Reshaping a small helical binder for DivK

A leucine sits near the start of a helix on DivK, close to a negatively charged glutamate, so a binder arriving here meets an oily surface and a charge side by side. DivK, the polar-differentiation response regulator of the Brucella/Ochrobactrum group, is the target for an 88-residue minibinder. All structures and binding effects here are computed rather than measured, and they may be mistaken.

Target sequence: MGIFAGDKTTVLVVEDEALLRLVAVGELEDAGIVTLEAENGSQALDILSCNRGIDIVFTDIDMPGGINGIELANIVREAYPHIRVIVVSGLSNIKNTALHETIPFYSKPYDMARIIQQMQALDRDAQPEAPLKSGI

Starting binder: SEEERLLEIYLDRALEAFGVDVDEEAKREMLRRVLALARAYRNGSEEEMRRLVKEFRRYLRRVMPRGDVGTFLITIIEAIKYVQRRLQ

That leucine is the target's Leu19, and the glutamate is Glu17. Leu20, Leu22 and Val23 extend the hydrophobic patch, Glu27 and Asp30 lie farther along the helix, and a loop from Lys108 to Asp111 runs alongside. The binder covers this site with its second, third and fourth helices. Each variant carries replacements in the binder and is compared with its parent, the best design up to that point.

1. Valine 69 to threonine comes with threonine 71 to aspartate, and the predicted verdict is a roughly equivalent binder. Early in the fourth helix, Thr69 gains a hydrogen bond to the target's Glu27. Asp71 gives up hydrogen bonds to the backbone of the target's Tyr110 and Met112 and sits near the similarly charged Asp111. The pose shifts, gain and loss may cancel, and the starting design remains the parent.

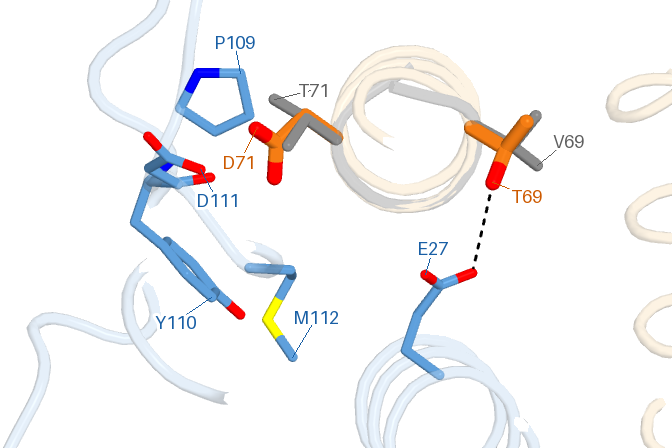
Threonine 71 to aspartate and valine 69 to threonine near target Glu27 and Asp111, with the parent overlaid on the new pose (old side chains gray, new ones orange, target residues blue). In every panel, a dashed line is a polar contact in that particular model; some don't hold up in repeat predictions, and the text doesn't count them.

2. Valine 53 to phenylalanine with isoleucine 74 to valine makes predicted binding far weaker. Phe53, in the third helix, meets the same target residues as valine, Leu22 and Val23. The shorter Val74 keeps the target's Val23 and finds Tyr106, but loses Leu20, Tyr110 and Met112. The binder shifts, perhaps because one helix gains bulk while its neighbor loses some.

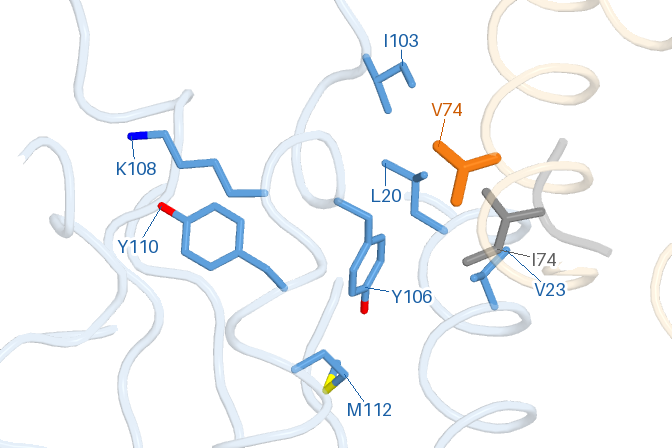
Isoleucine 74 to valine among target Leu20, Val23, Tyr106, Tyr110 and Met112.

3. Once arginine 57 to serine and lysine 81 to arginine are introduced, binding is expected to fall far below the parent's. The parent's Arg57 forms salt bridges with the target's Glu27 and Asp30 and hydrogen-bonds to the Gly26 backbone, while Lys81 pairs with Glu17. The variant cannot be placed reliably, though a short, neutral serine seems unlikely to do Arg57's work.

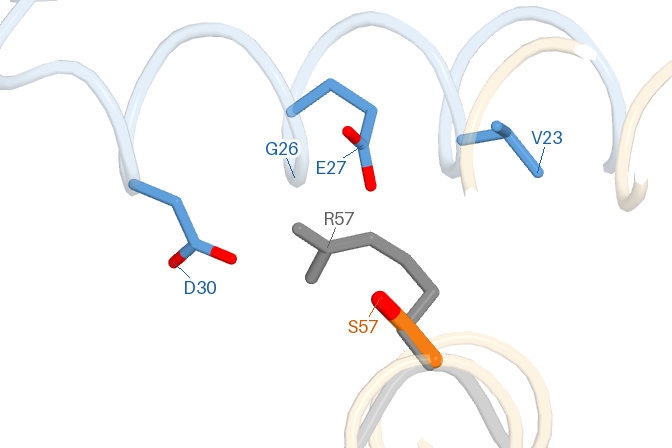
Arginine 57 to serine, laid onto the parent's pose beside target Gly26, Glu27 and Asp30.

4. In the presence of arginine 50 to tyrosine and aspartate 68 to glutamate, modelled binding appears greatly diminished. Tyr50 rests against the target's Ala18 and Leu22 but lacks arginine's salt bridge to Glu37. Glu68, in a binder loop, has no lasting partner. The pose moves, and the binder's Glu46 and Tyr41 lose their polar links to the target's Arg21 and Glu17, which probably adds to the cost.

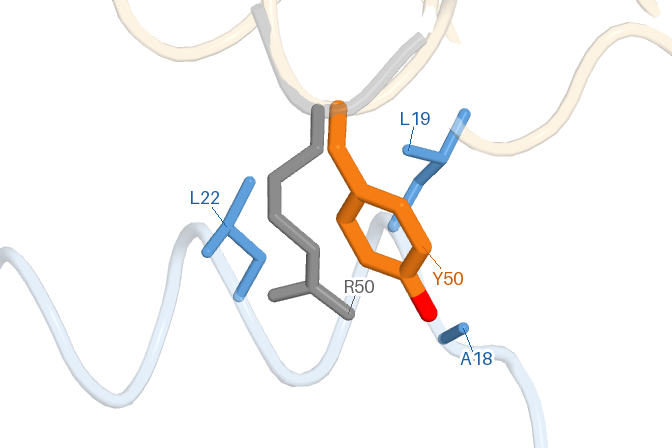
Arginine 50 to tyrosine near target Ala18, Leu19 and Leu22, with the parent overlaid on the new pose.

5. In the variant with arginine 50 to glutamate and leucine 73 to phenylalanine, predicted recognition of the target is poorer than the parent's. Both positions keep their hydrophobic partners, the target's Leu22 and Val23 respectively. Reversing the charge at 50 removes the bridge to the target's Glu37, however, and the binder's Glu46 again parts from Arg21. Lost charge pairing is a plausible cause.

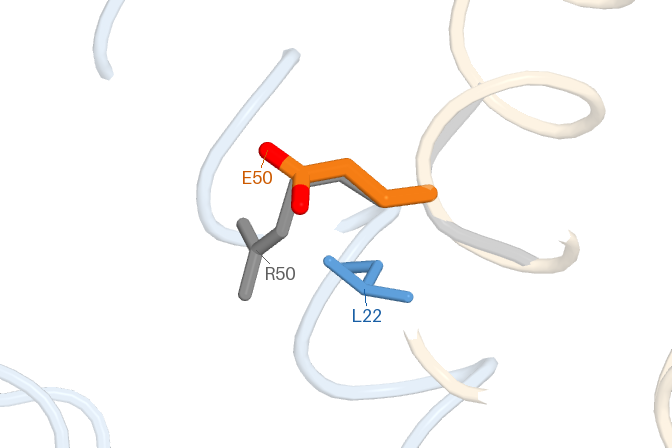
Arginine 50 to glutamate beside target Leu22, with the parent overlaid on the new pose.

6. For threonine 71 to lysine with glutamate 78 to threonine, the computed verdict is about even. Lys71 trades threonine's backbone hydrogen bonds for contact with the target's Pro109, and Thr78 drops a glancing touch on Leu20 and Lys108. The binder's Arg61 gains a salt bridge to the target's Glu27. The hydrogen bonds at 71 again look replaceable, but the parent stays.

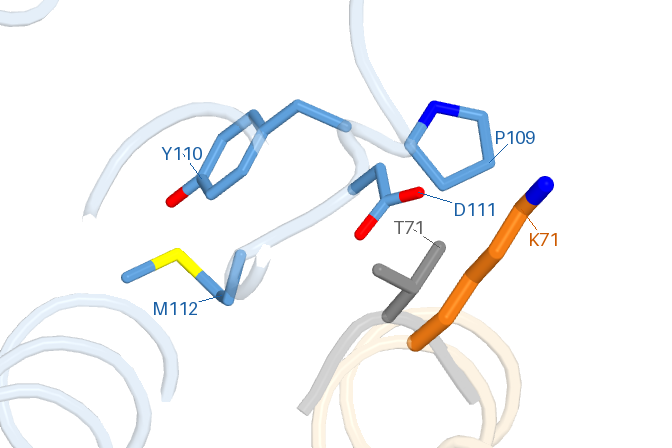
Threonine 71 to lysine beside target Pro109, Tyr110, Asp111 and Met112.

7. Valine 53 to leucine with glycine 70 to lysine is predicted to make binding much weaker. Leu53 adds contact with the target's Leu19, and Lys70 reaches Glu27 and the Tyr110 backbone, where glycine only grazed the surface. Yet the binder's Arg57 loses its hydrogen bond to Gly26 and its close fit against Glu27. The larger side chains may disturb an already snug arrangement.

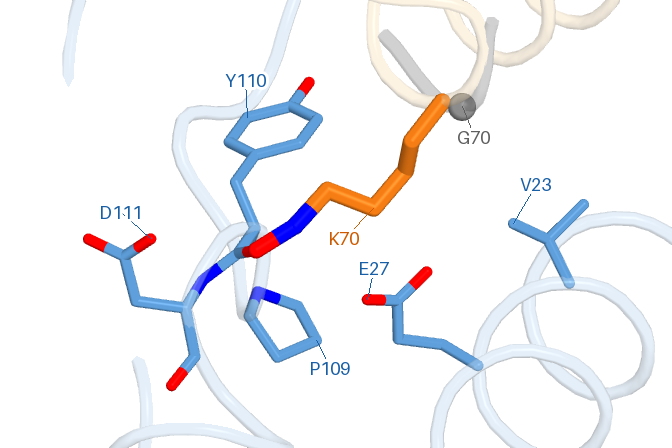
Glycine 70 to lysine near target Val23, Glu27 and Tyr110, with the parent overlaid on the new pose.

8. With tyrosine 41 to phenylalanine and arginine 50 to lysine in place, binding is expected to decrease. Phe41, in the second helix, still touches the target's Leu19 but has no hydroxyl to offer Glu17. Lys50 keeps Leu22 and misses Glu37, and in the shifted pose the binder's Glu46 loses Arg21. Positive charge alone may not substitute for arginine's reach.

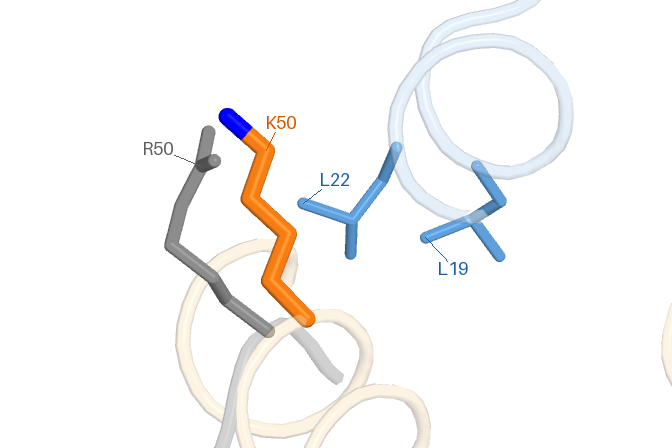
Arginine 50 to lysine near target Leu19 and Leu22, with the parent overlaid on the new pose.

9. Given arginine 50 to alanine and valine 53 to tyrosine, computed binding appears sharply reduced. Ala50 still touches the target's Leu22 but cannot pair with Glu37. Tyr53 puts a large ring on Leu22 and Val23, while the binder's Met49 loses Ala18 and its Arg57 loses the Gly26 hydrogen bond. Missing charge and crowding could both contribute.

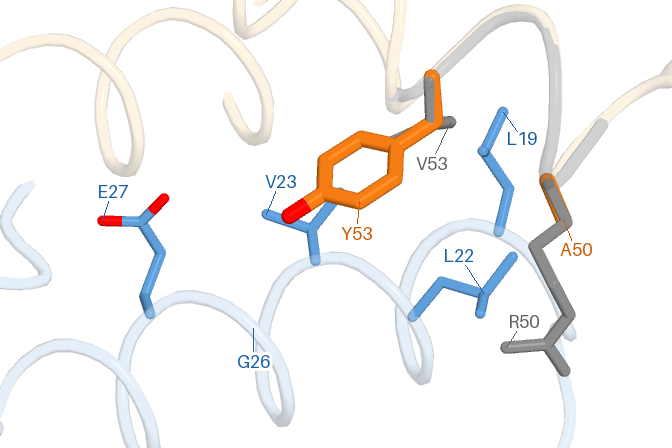
Valine 53 to tyrosine and arginine 50 to alanine near target Leu22 and Val23, with the parent overlaid on the new pose.

10. In the variant carrying arginine 50 to leucine and glycine 70 to arginine, predicted recognition is far poorer. No trustworthy pose emerges, so any explanation rests on the parent. Leucine cannot form the salt bridge to the target's Glu37, and arginine may not fit where glycine lies close to the target's Val23, Glu27 and Met112.

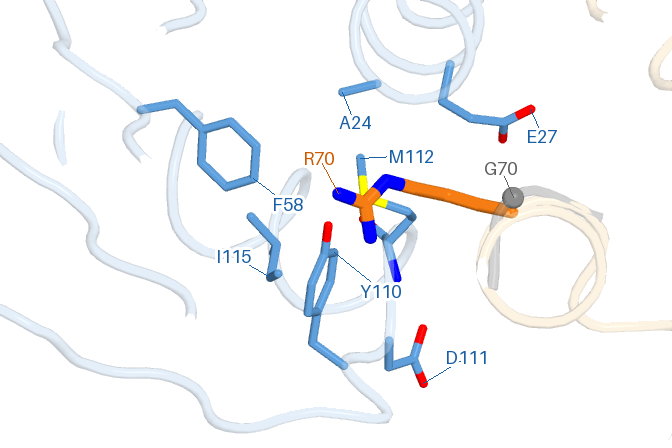
Glycine 70 to arginine, laid onto the parent's pose near target Glu27, Tyr110 and Met112.

11. Leucine 37 to lysine joins isoleucine 77 to alanine, and the prediction is an impaired binder. Position 37 only brushes the target's Leu19 either way. Ala77 keeps Leu19 and Leu20 but no longer reaches Val23. The fourth helix gains contacts, including a bridge from Arg85 to the target's Glu17, while the third loosens at the target's Leu22 and Gly26. These mixed changes single out no cause.

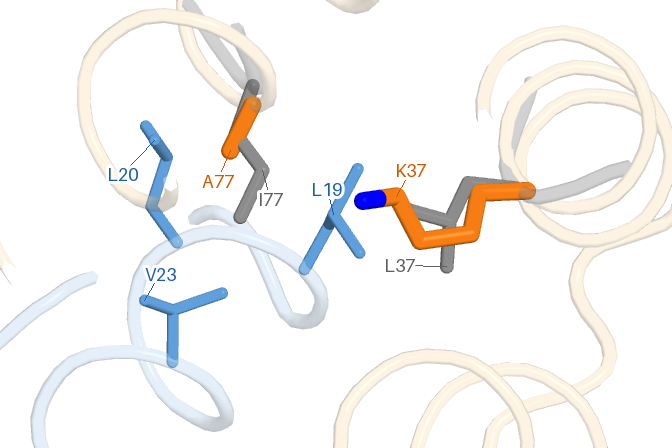
Isoleucine 77 to alanine and leucine 37 to lysine near target Leu19, Leu20 and Val23, with the parent overlaid on the new pose.

12. Arginine 50 to tryptophan with aspartate 68 to asparagine makes modelled binding far weaker. Asparagine removes a negative charge near the target's Glu27 and Asp111, which in principle eases repulsion, but tryptophan puts a bulky neutral ring where arginine paired with Glu37. The binder's placement is too uncertain to show new contacts.

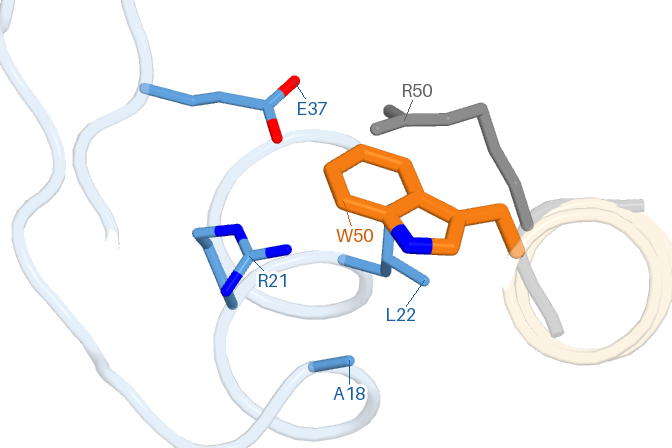
Arginine 50 to tryptophan, laid onto the parent's pose near target Arg21, Leu22 and Glu37.

13. Once glutamate 78 to methionine and lysine 81 to methionine are introduced, binding is expected to increase. Glu78 hardly engaged the target, whereas Met78 lies against its Lys108 and Pro109. Met81 gives up the salt bridge to the target's Glu17 but stays in contact and adds Leu20. Flexible nonpolar side chains seem to suit this edge of the patch, though neither can be credited alone. This variant becomes the parent.

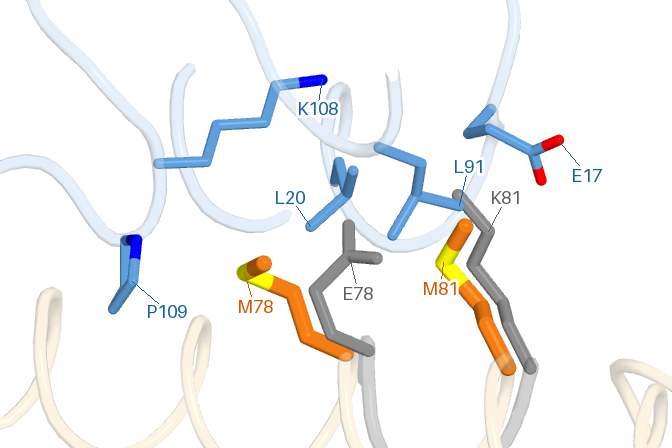
Lysine 81 to methionine and glutamate 78 to methionine beside target Glu17, Leu20, Lys108 and Pro109.

14. In the presence of arginine 50 to methionine and isoleucine 77 to arginine, predicted binding appears greatly diminished. There is no dependable pose. Methionine cannot keep the charge pair with the target's Glu37, and Arg77 would bring a charge into the space among the target's Leu19, Leu20 and Val23, where burying it is probably costly.

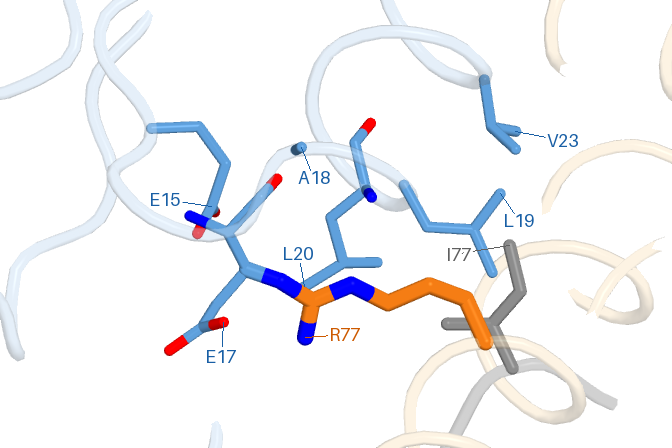
Isoleucine 77 to arginine near target Glu17, Leu19, Leu20 and Val23.

15. In the variant with glutamate 46 to aspartate and arginine 57 to isoleucine, computed recognition is much poorer than the parent's. The shorter Asp46 loses the salt bridge to the target's Arg21 and only skims Ala18. Ile57 still touches the target's Gly26, without the hydrogen bond or the bridges to Glu27 and Asp30. The third helix thus loses polar anchors on either side of its hydrophobic center, a likely reason for the drop.

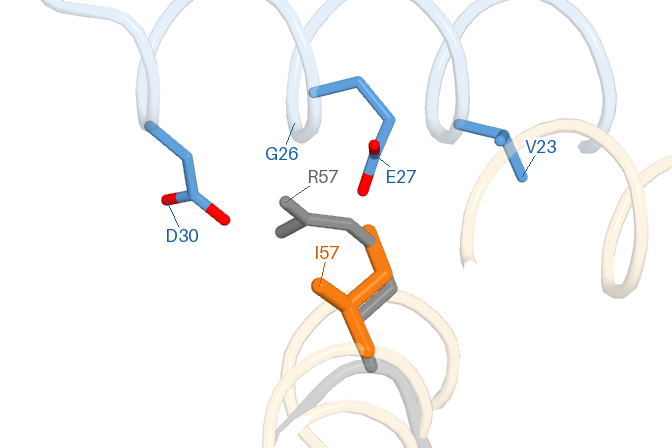
Arginine 57 to isoleucine beside target Gly26, Glu27 and Asp30.

16. For arginine 57 to glutamate with methionine 78 to glutamine, the predicted verdict is a severely impaired binder. The model settles on no reliable arrangement. Judging from the parent, Glu57 would face the target's Glu27 and Asp30 with a repelling charge, and Gln78 would offer Lys108 and Pro109 a more polar surface than methionine does.

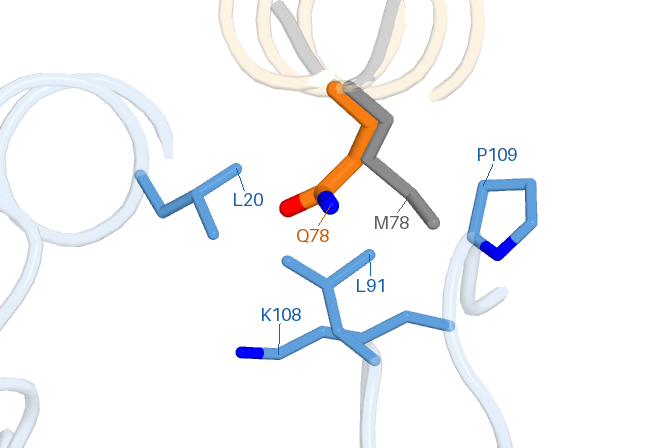
Methionine 78 to glutamine, laid onto the parent's pose near target Leu20, Lys108 and Pro109.

17. Arginine 50 to alanine with valine 53 to alanine is expected to make binding far weaker. In the parent, these third-helix residues together cover the target's Leu22 and Val23 and pair with Glu37. Trimming both to methyl groups presumably sacrifices packing as well as charge, although the pose is too doubtful to confirm it.

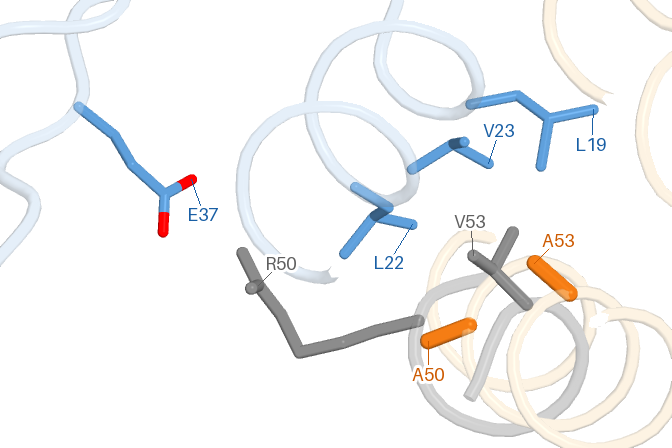
Arginine 50 to alanine and valine 53 to alanine near target Leu22, Val23 and Glu37.

18. With tyrosine 41 to arginine and isoleucine 77 to valine in place, binding is expected to rise above the parent's. Arg41 keeps contact with the target's Leu19 and replaces a hydrogen bond to Glu17 with a salt bridge, supplying the positive partner that Lys81 once provided. Val77 holds the target's Leu19 and Leu20 while letting go of Val23. The new bridge is an appealing explanation, but the replacements are tested only together, and both are kept.

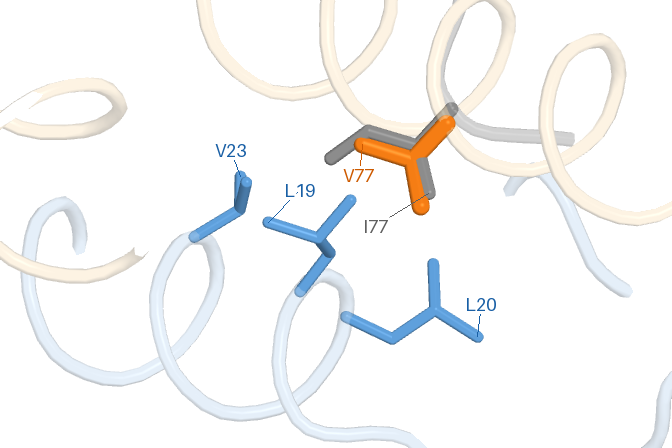
Isoleucine 77 to valine beside target Leu19, Leu20 and Val23.

This last variant is the best overall, with a confidently modelled interface and predicted binding far better than the starting design's. It carries tyrosine 41 to arginine, isoleucine 77 to valine, glutamate 78 to methionine and lysine 81 to methionine.

Final binder: SEEERLLEIYLDRALEAFGVDVDEEAKREMLRRVLALARARRNGSEEEMRRLVKEFRRYLRRVMPRGDVGTFLITIVMAIMYVQRRLQ

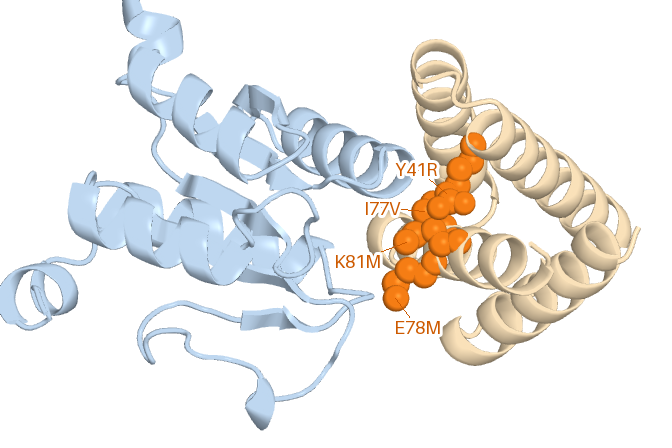
The whole final complex, with the target pale blue, the binder pale orange and side chains that differ from the start as orange spheres.

For this face of DivK, the predictions favor a closely fitted hydrophobic center. The binder's Leu37, Met49, Val53, Leu73, Ile74 and Val77 cover the target's patch around Leu19 and Val23, and methionines at 78 and 81 extend that cover toward the target's Pro109 and Leu20. Size seems to matter: valine is favored at 53, glycine at 70, and a branched nonpolar side chain at 77.

Around that center, the predictions favor long, complementary charged side chains. The binder's Arg41 pairs with the target's Glu17, Arg50 with Glu37, Arg57 with Glu27 and Asp30, Arg61 with Asp30, and Glu46 with Arg21. Binder position 71 looks more tolerant, and 81 can do without its charge.

Because replacements always come in pairs, advice about any single position is an inference. With that caution, the predictions argue against giving up arginine at binder position 50 or 57, adding bulk at 53 or 70, trimming 53 or 77 to alanine, or pushing a charge from 77 into the target's hydrophobic patch.